Scientist: A phenylalanine sits just after the target's first residue, in a patch of loops rich in aromatic side chains. The target is the beta subunit of a C-deglycosylation enzyme from Bacillaceae, and the design is a 90-residue minibinder.

The target sequence is: MFEQYLVCEDGFRNVVEDGKAVGFEVKLRIPYYRGIALSLINSIDLEINDQSYAHDDMIFSVETGSFPYHELSTVINNRWEFGEKATLFVKKPGGLEAGMHKVHAVVNLRISYLPWPNIGDDTKHISLEEDRIIA

The starting binder is: GRLYLDVVKLKNGSYVFIEFEEGEEVDKSNLSQVVLAVVDKDGDPVPIPPDDDPDEPIKYTLEQLEQLLAKVGITVEELIEDVREYLRNR

A model of the two together, with the target as the first chain:
Amino acid sequence: MFEQYLVCEDGFRNVVEDGKAVGFEVKLRIPYYRGIALSLINSIDLEINDQSYAHDDMIFSVETGSFPYHELSTVINNRWEFGEKATLFVKKPGGLEAGMHKVHAVVNLRISYLPWPNIGDDTKHISLEEDRIIA
Amino acid sequence: GRLYLDVVKLKNGSYVFIEFEEGEEVDKSNLSQVVLAVVDKDGDPVPIPPDDDPDEPIKYTLEQLEQLLAKVGITVEELIEDVREYLRNR
Repeated sequence: MFEQYLVCEDGFRNVVEDGKAVGFEVKLRIPYYRGIALSLINSIDLEINDQSYAHDDMIFSVETGSFPYHELSTVINNRWEFGEKATLFVKKPGGLEAGMHKVHAVVNLRISYLPWPNIGDDTKHISLEEDRIIA
Repeated sequence: GRLYLDVVKLKNGSYVFIEFEEGEEVDKSNLSQVVLAVVDKDGDPVPIPPDDDPDEPIKYTLEQLEQLLAKVGITVEELIEDVREYLRNR
């Protein structure tokens, strides 16, 4: 499994809009040695300190675009490339508390020439960085 | 099946993505079939030679693999040793 490549240790931060934390983000690399179209992502699941977060609150961003989680299955023209740090934004009013967090992500991918799904399951202990401020 | 996919963090901090069968021994004769990709210590993939078929597994000659490893400062012998150690401890 390519799991230890999935969760990036940098870029873990709250996102602040109009002076208020609106959520947090984590950077993910595809747990595979090749990129895929976003429509081939079967699922992305995230826990912070064993707390699960709803797909309805997620936005997944690659260099070429940002998509609410539910739209990913229809996105055939944008890709998650090998080595690219995609951003998983999670809507959470107030964001996360400062300090160390256990970040657990599970990504399930459909790889066209493999007979079974490719799964990345990674856990890292990461301190929050300074907030990302948006207008 | 019995085909396994793993990422190995090498002693120098680089990574290799490998594909191997249960119980397969890794040496020079099969290394170029085992290695799928090389990644530097910053997590950036080392560029591969032109590959115009993204739907098929990548295959290297041993010479091509040596060139990729040189970009991250590793010899074939060092790679074999690190991969064997990983497989013994998994």

Colleague: Every structure and binding verdict here comes from computation, not experiment. Each substitution is made in the binder, and each mutant is compared with the baseline, the best design so far.

Scientist: True or false: with D6->T, in the first strand, the binder is predicted to bind less well than the starting design.

Colleague: False; it is predicted to bind better, and T6 is carried forward. Both aspartate and threonine hydrogen-bond to the backbone of target M1, so that bond alone doesn't explain the gain. Binder Y15 now packs on target Y5, and threonine's liking for strands may help.

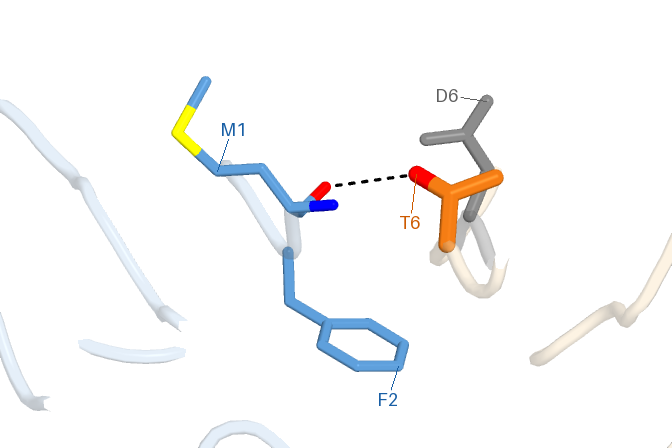
D6->T beside target M1 and F2, with the old side chain gray, the new one orange and target residues blue. In every panel, a dashed line is a polar contact in that particular model; only those that persist from model to model count as bonds in the text.

Scientist: True or false: T6->A, at the same position, changes predicted binding very little.

Colleague: False; it deteriorates sharply, and no reliable binding pose emerges. Alanine lacks the side-chain oxygen that threonine and aspartate offer, which suggests the hydrogen bond to target M1 matters.

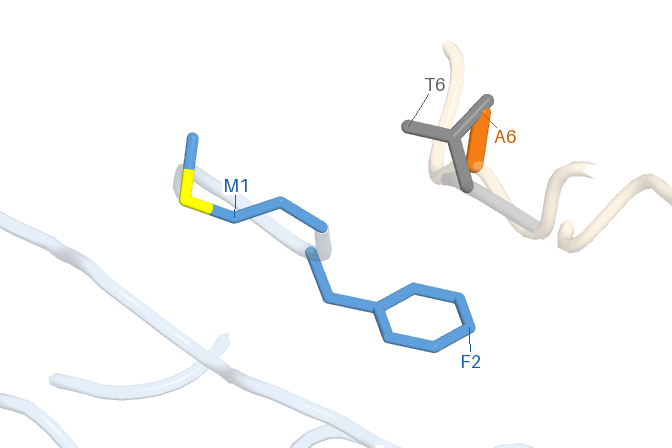
T6->A near target M1 and F2, with the mutant laid onto the earlier pose.

Scientist: Claim: the loop mutant P57->E and the baseline are predicted to bind about equally. True or false?

Colleague: False; the mutant does better and becomes the baseline. Proline rests against target Y113, whereas glutamate only grazes target R34. That arginine also loses a salt bridge with binder D51 and a backbone hydrogen bond with binder P54, so the contacts don't account for the improvement.

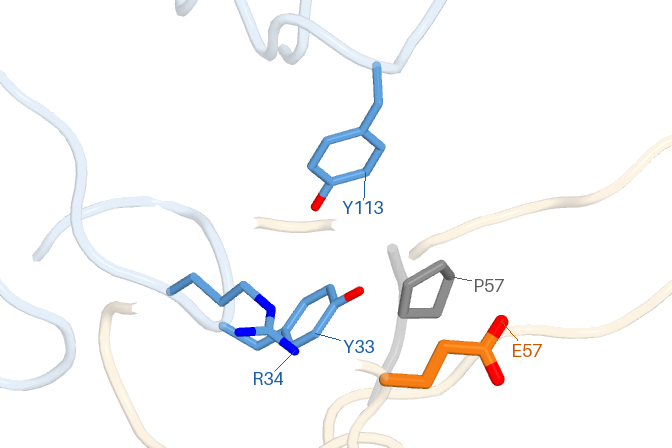
P57->E with target Y33, R34 and Y113.

Scientist: With Y15->E/F17->W, both in the second strand, is predicted binding weaker than the baseline's?

Colleague: Yes, far weaker, with no dependable pose. In the baseline, binder Y15 lies against target Q4 and Y5, while binder F17 nestles among target F2, Y5, Y32, Y33 and F82. Glutamate trades a ring for a charge, and tryptophan may crowd the aromatic cluster, but the two effects can't be separated.

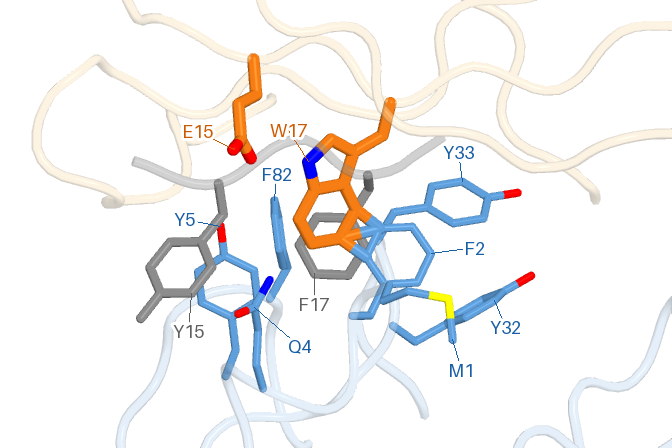
Y15->E/F17->W with target F2, Q4, Y5, Y32, Y33 and F82.

Scientist: True or false: A37->F, in the third strand, makes little difference to predicted binding.

Colleague: False; it falls steeply. Alanine packs against target F82, and phenylalanine reaches target Y33 as well, while binder P54 regains its backbone hydrogen bond to target R34. The added contacts don't explain a loss. Perhaps the ring strains a fit that suits a methyl group.

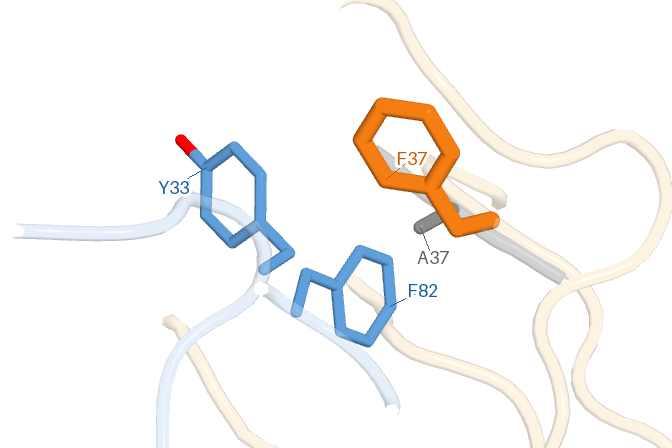
A37->F beside target Y33 and F82.

Scientist: Claim: V39->W, further along that strand, leaves predicted binding about equal to the baseline's. True or false?

Colleague: False; the mutant is much worse and has no convincing pose. Valine fits against target Y5 and F82. Tryptophan is hydrophobic too, so its bulk is the likely problem.

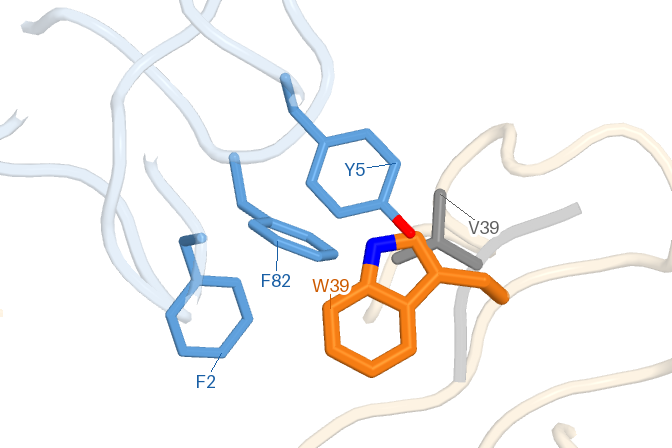
V39->W with target F2, Y5 and F82.

Scientist: True or false: with F17->Y/D53->Q, pairing a strand and a loop substitution, the binder is expected to fall short of the baseline.

Colleague: True, by a wide margin, and the model can't place it with confidence. Binder D53 has no lasting target contact in the baseline, while tyrosine would push a hydroxyl into the aromatic cluster around binder F17. That makes the tyrosine the likelier cause, though it isn't isolated.

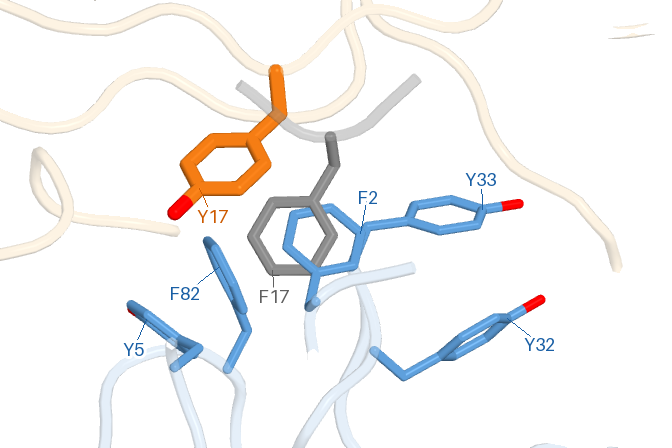
F17->Y among target F2, Y5, Y32, Y33 and F82.

Scientist: Does A37->L/G43->W, in the third strand and the following loop, leave predicted binding nearly unchanged?

Colleague: No, it deteriorates badly, leaving no trustworthy pose. Binder A37 sits against target F82, and binder G43 makes a backbone hydrogen bond to target Y5. Leucine may crowd the first spot, and tryptophan may disturb a loop shape that glycine allows. Either could be enough.

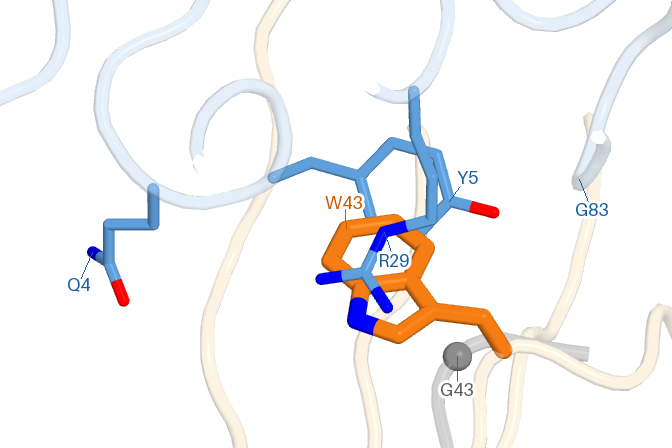
G43->W near target Q4, Y5, R29 and G83, with the mutant laid onto the earlier pose.

Scientist: Claim: the loop mutant I58->V and the baseline bind about equally in the model. True or false?

Colleague: True, about equally, so I58 stays. Isoleucine packs on target Y33, and valine, one carbon shorter, has no steady contact. That bit of packing appears dispensable.

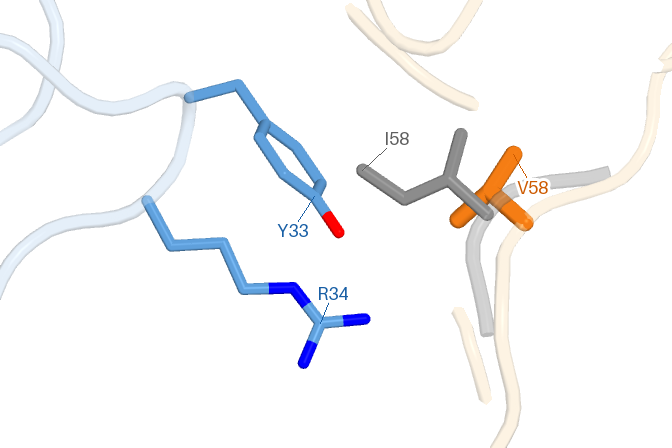
I58->V near target Y33 and R34.

Scientist: True or false: with P54->Q, in the same loop, predicted binding drops below the baseline's.

Colleague: False; it holds about level, and the baseline stays. Proline has no persistent target contact here, while glutamine makes a backbone hydrogen bond to target R34. The bond brings no evident benefit, possibly because water competes for it.

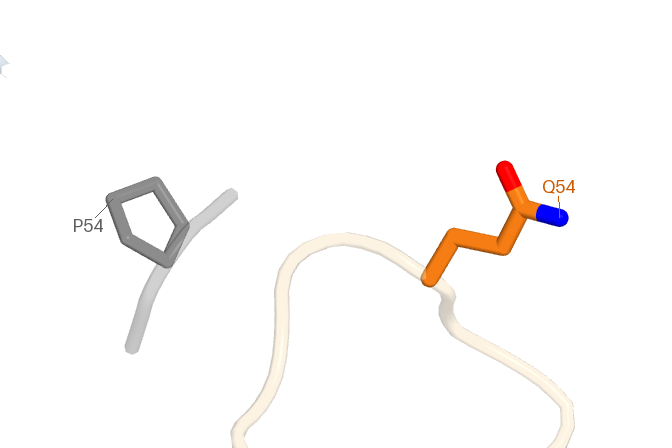
P54->Q, with the old binder laid onto the new pose and no target residue close enough to draw.

Scientist: True or false: F17->Q, alone in the second strand, hardly changes predicted binding.

Colleague: False; it worsens drastically, and no credible pose remains. A flexible, polar amide presumably can't replace a flat, nonpolar ring against target F2, Y5, Y32, Y33 and F82. This time the loss belongs to binder position 17 alone.

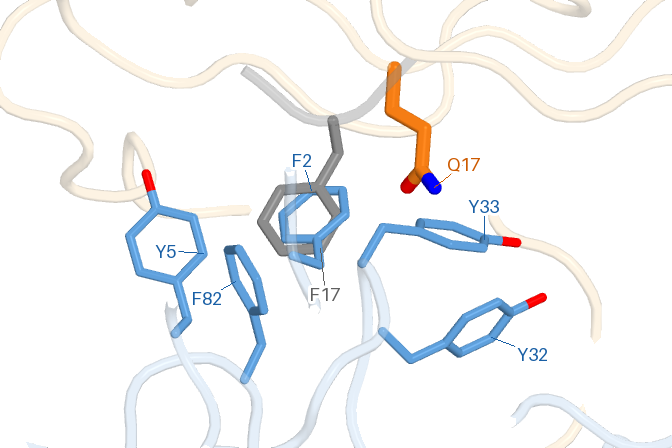
F17->Q among target F2, Y5, Y32, Y33 and F82.

Scientist: Claim: L5->M/V83->I, in the first strand and second helix, is predicted to bind about as well as the baseline. True or false?

Colleague: False; it is predicted to bind better, and both substitutions are carried forward. Leucine packs on target F2 and L114. Methionine keeps F2, leaves L114 and makes a backbone-to-backbone hydrogen bond with target M1, as leucine does in the starting design. Binder V7 also gains packing on target Q4. Neither residue at binder position 83 steadily touches the target. A better-seated first strand is plausible, but neither substitution can take sole credit.

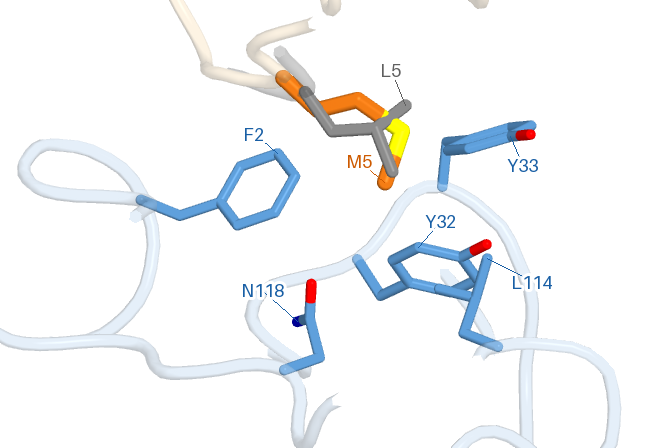
L5->M with target F2, Y32, Y33, L114 and N118.

Scientist: With E57->P, restoring the loop's original residue, is the binder predicted to bind less well than the new baseline?

Colleague: No, about as well, and E57 stays. Glutamate grazes target R34, and proline brushes target Y33 and R34. Glutamate's earlier advantage seems to depend on the rest of the binder.

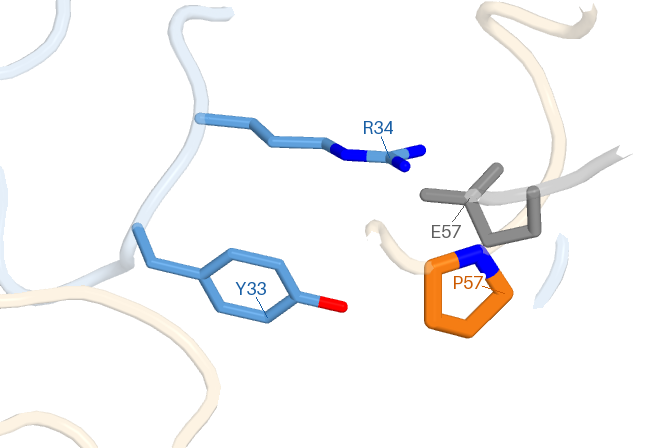
E57->P near target Y33 and R34, with the old binder laid onto the new pose.

Scientist: True or false: L36->M/P45->L, in the third strand and the loop after it, changes predicted binding very little.

Colleague: False; it declines severely, and the pose becomes uncertain. Binder L36 packs on target Y33, and binder P45 lies against target F82 and G83. Both replacements are hydrophobic but more flexible, so shape or rigidity may matter, though I can't say at which position.

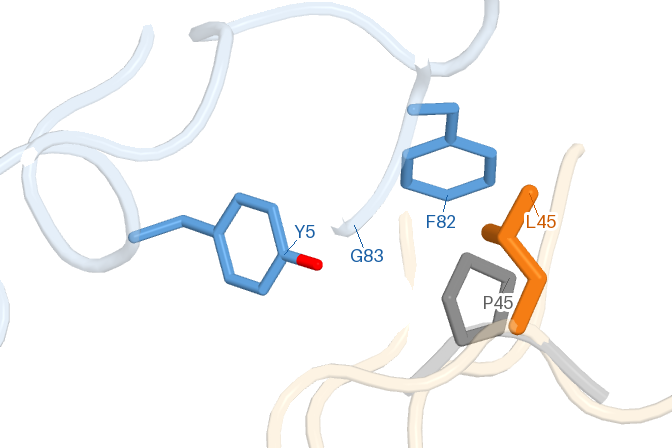
P45->L near target Y5, F82 and G83, with the mutant laid onto the earlier pose.

Scientist: Claim: the double loop mutant D42->M/E57->P and the baseline have about equal predicted binding. True or false?

Colleague: False; the mutant is far worse. Binder D42 lightly touches target R29 and K85, while methionine has no stable contact. Proline again brushes target Y33 and R34. Since E57->P alone makes little difference, suspicion falls on D42->M, which removes a negative charge near two positive side chains.

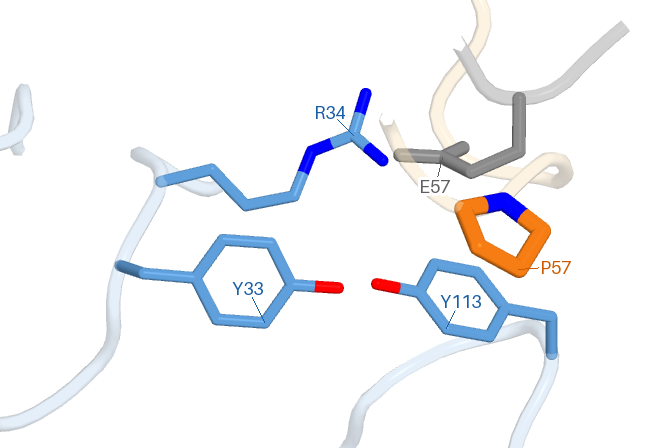
E57->P near target Y33, R34 and Y113, with the old binder laid onto the new pose.

Scientist: True or false: with M5->Y, in the first strand, the binder no longer matches the baseline's predicted binding.

Colleague: True; it falls far short. The tyrosine still packs on target F2, but binder positions 5 and 6 both lose their hydrogen bonds to target M1. Binder V7 swaps packing on target Q4 for a backbone hydrogen bond, and binder P54 gains packing on target Y113. The ring probably nudges the strand away from the target's first residue.

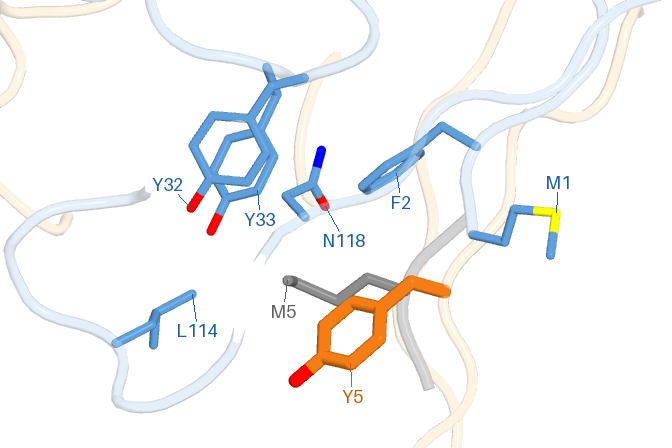
M5->Y with target M1, F2, Y32, Y33, L114 and N118.

Scientist: Does F17->H, in the second strand, leave predicted binding much as it is?

Colleague: No, it deteriorates greatly. The pose shifts: histidine packs on target M1, F2 and Y5 and hydrogen-bonds to Y5, but loses Y32, Y33 and F82. Binder T6 loses its bond to target M1, and binder V7 leaves target F2 and Q4. New contacts, including a salt bridge from binder D44 to target R29, don't compensate. The smaller, more polar ring seems unable to hold the cluster as phenylalanine does.

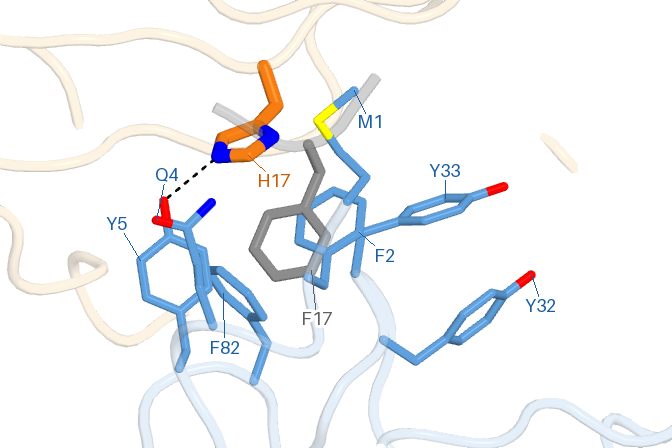
F17->H with target M1, F2, Q4, Y5, Y32, Y33 and F82.

Scientist: Which design is best overall?

Colleague: The one carrying L5->M/D6->T/P57->E/V83->I. It is predicted to bind far better than the start, with a confidently modelled interface.

Its sequence is: GRLYMTVVKLKNGSYVFIEFEEGEEVDKSNLSQVVLAVVDKDGDPVPIPPDDDPDEEIKYTLEQLEQLLAKVGITVEELIEDIREYLRNR

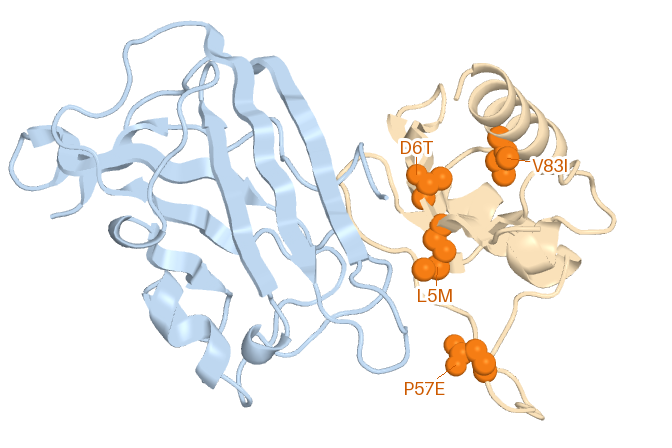
The final complex, with the target pale blue, the binder pale orange and side chains that differ from the start as orange spheres.

Scientist: So what does this target want from a binder?

Colleague: The predictions favor a close-fitting, nonpolar face against target F2, Y5, Y32, Y33 and F82, centered on binder F17. Around it, they favor compact A37 and V39, with V7, Y15, L36 and P45 completing the packing and G43 bonding through its backbone to target Y5. At target M1, they favor backbone pairing from a non-aromatic hydrophobic residue at binder position 5, and a hydrogen-bonding side chain at 6, preferably threonine. Binder D42 is probably worth keeping near target R29 and K85, while binder positions 54, 57 and 58 tolerate some change.

The predictions disfavor polar replacements for binder F17, large rings at binder positions 5, 37 and 39, and alanine at 6. Extra contacts with target R34 bring no clear gain, so preserving the aromatic fit and the hydrogen bonds to target M1 comes first.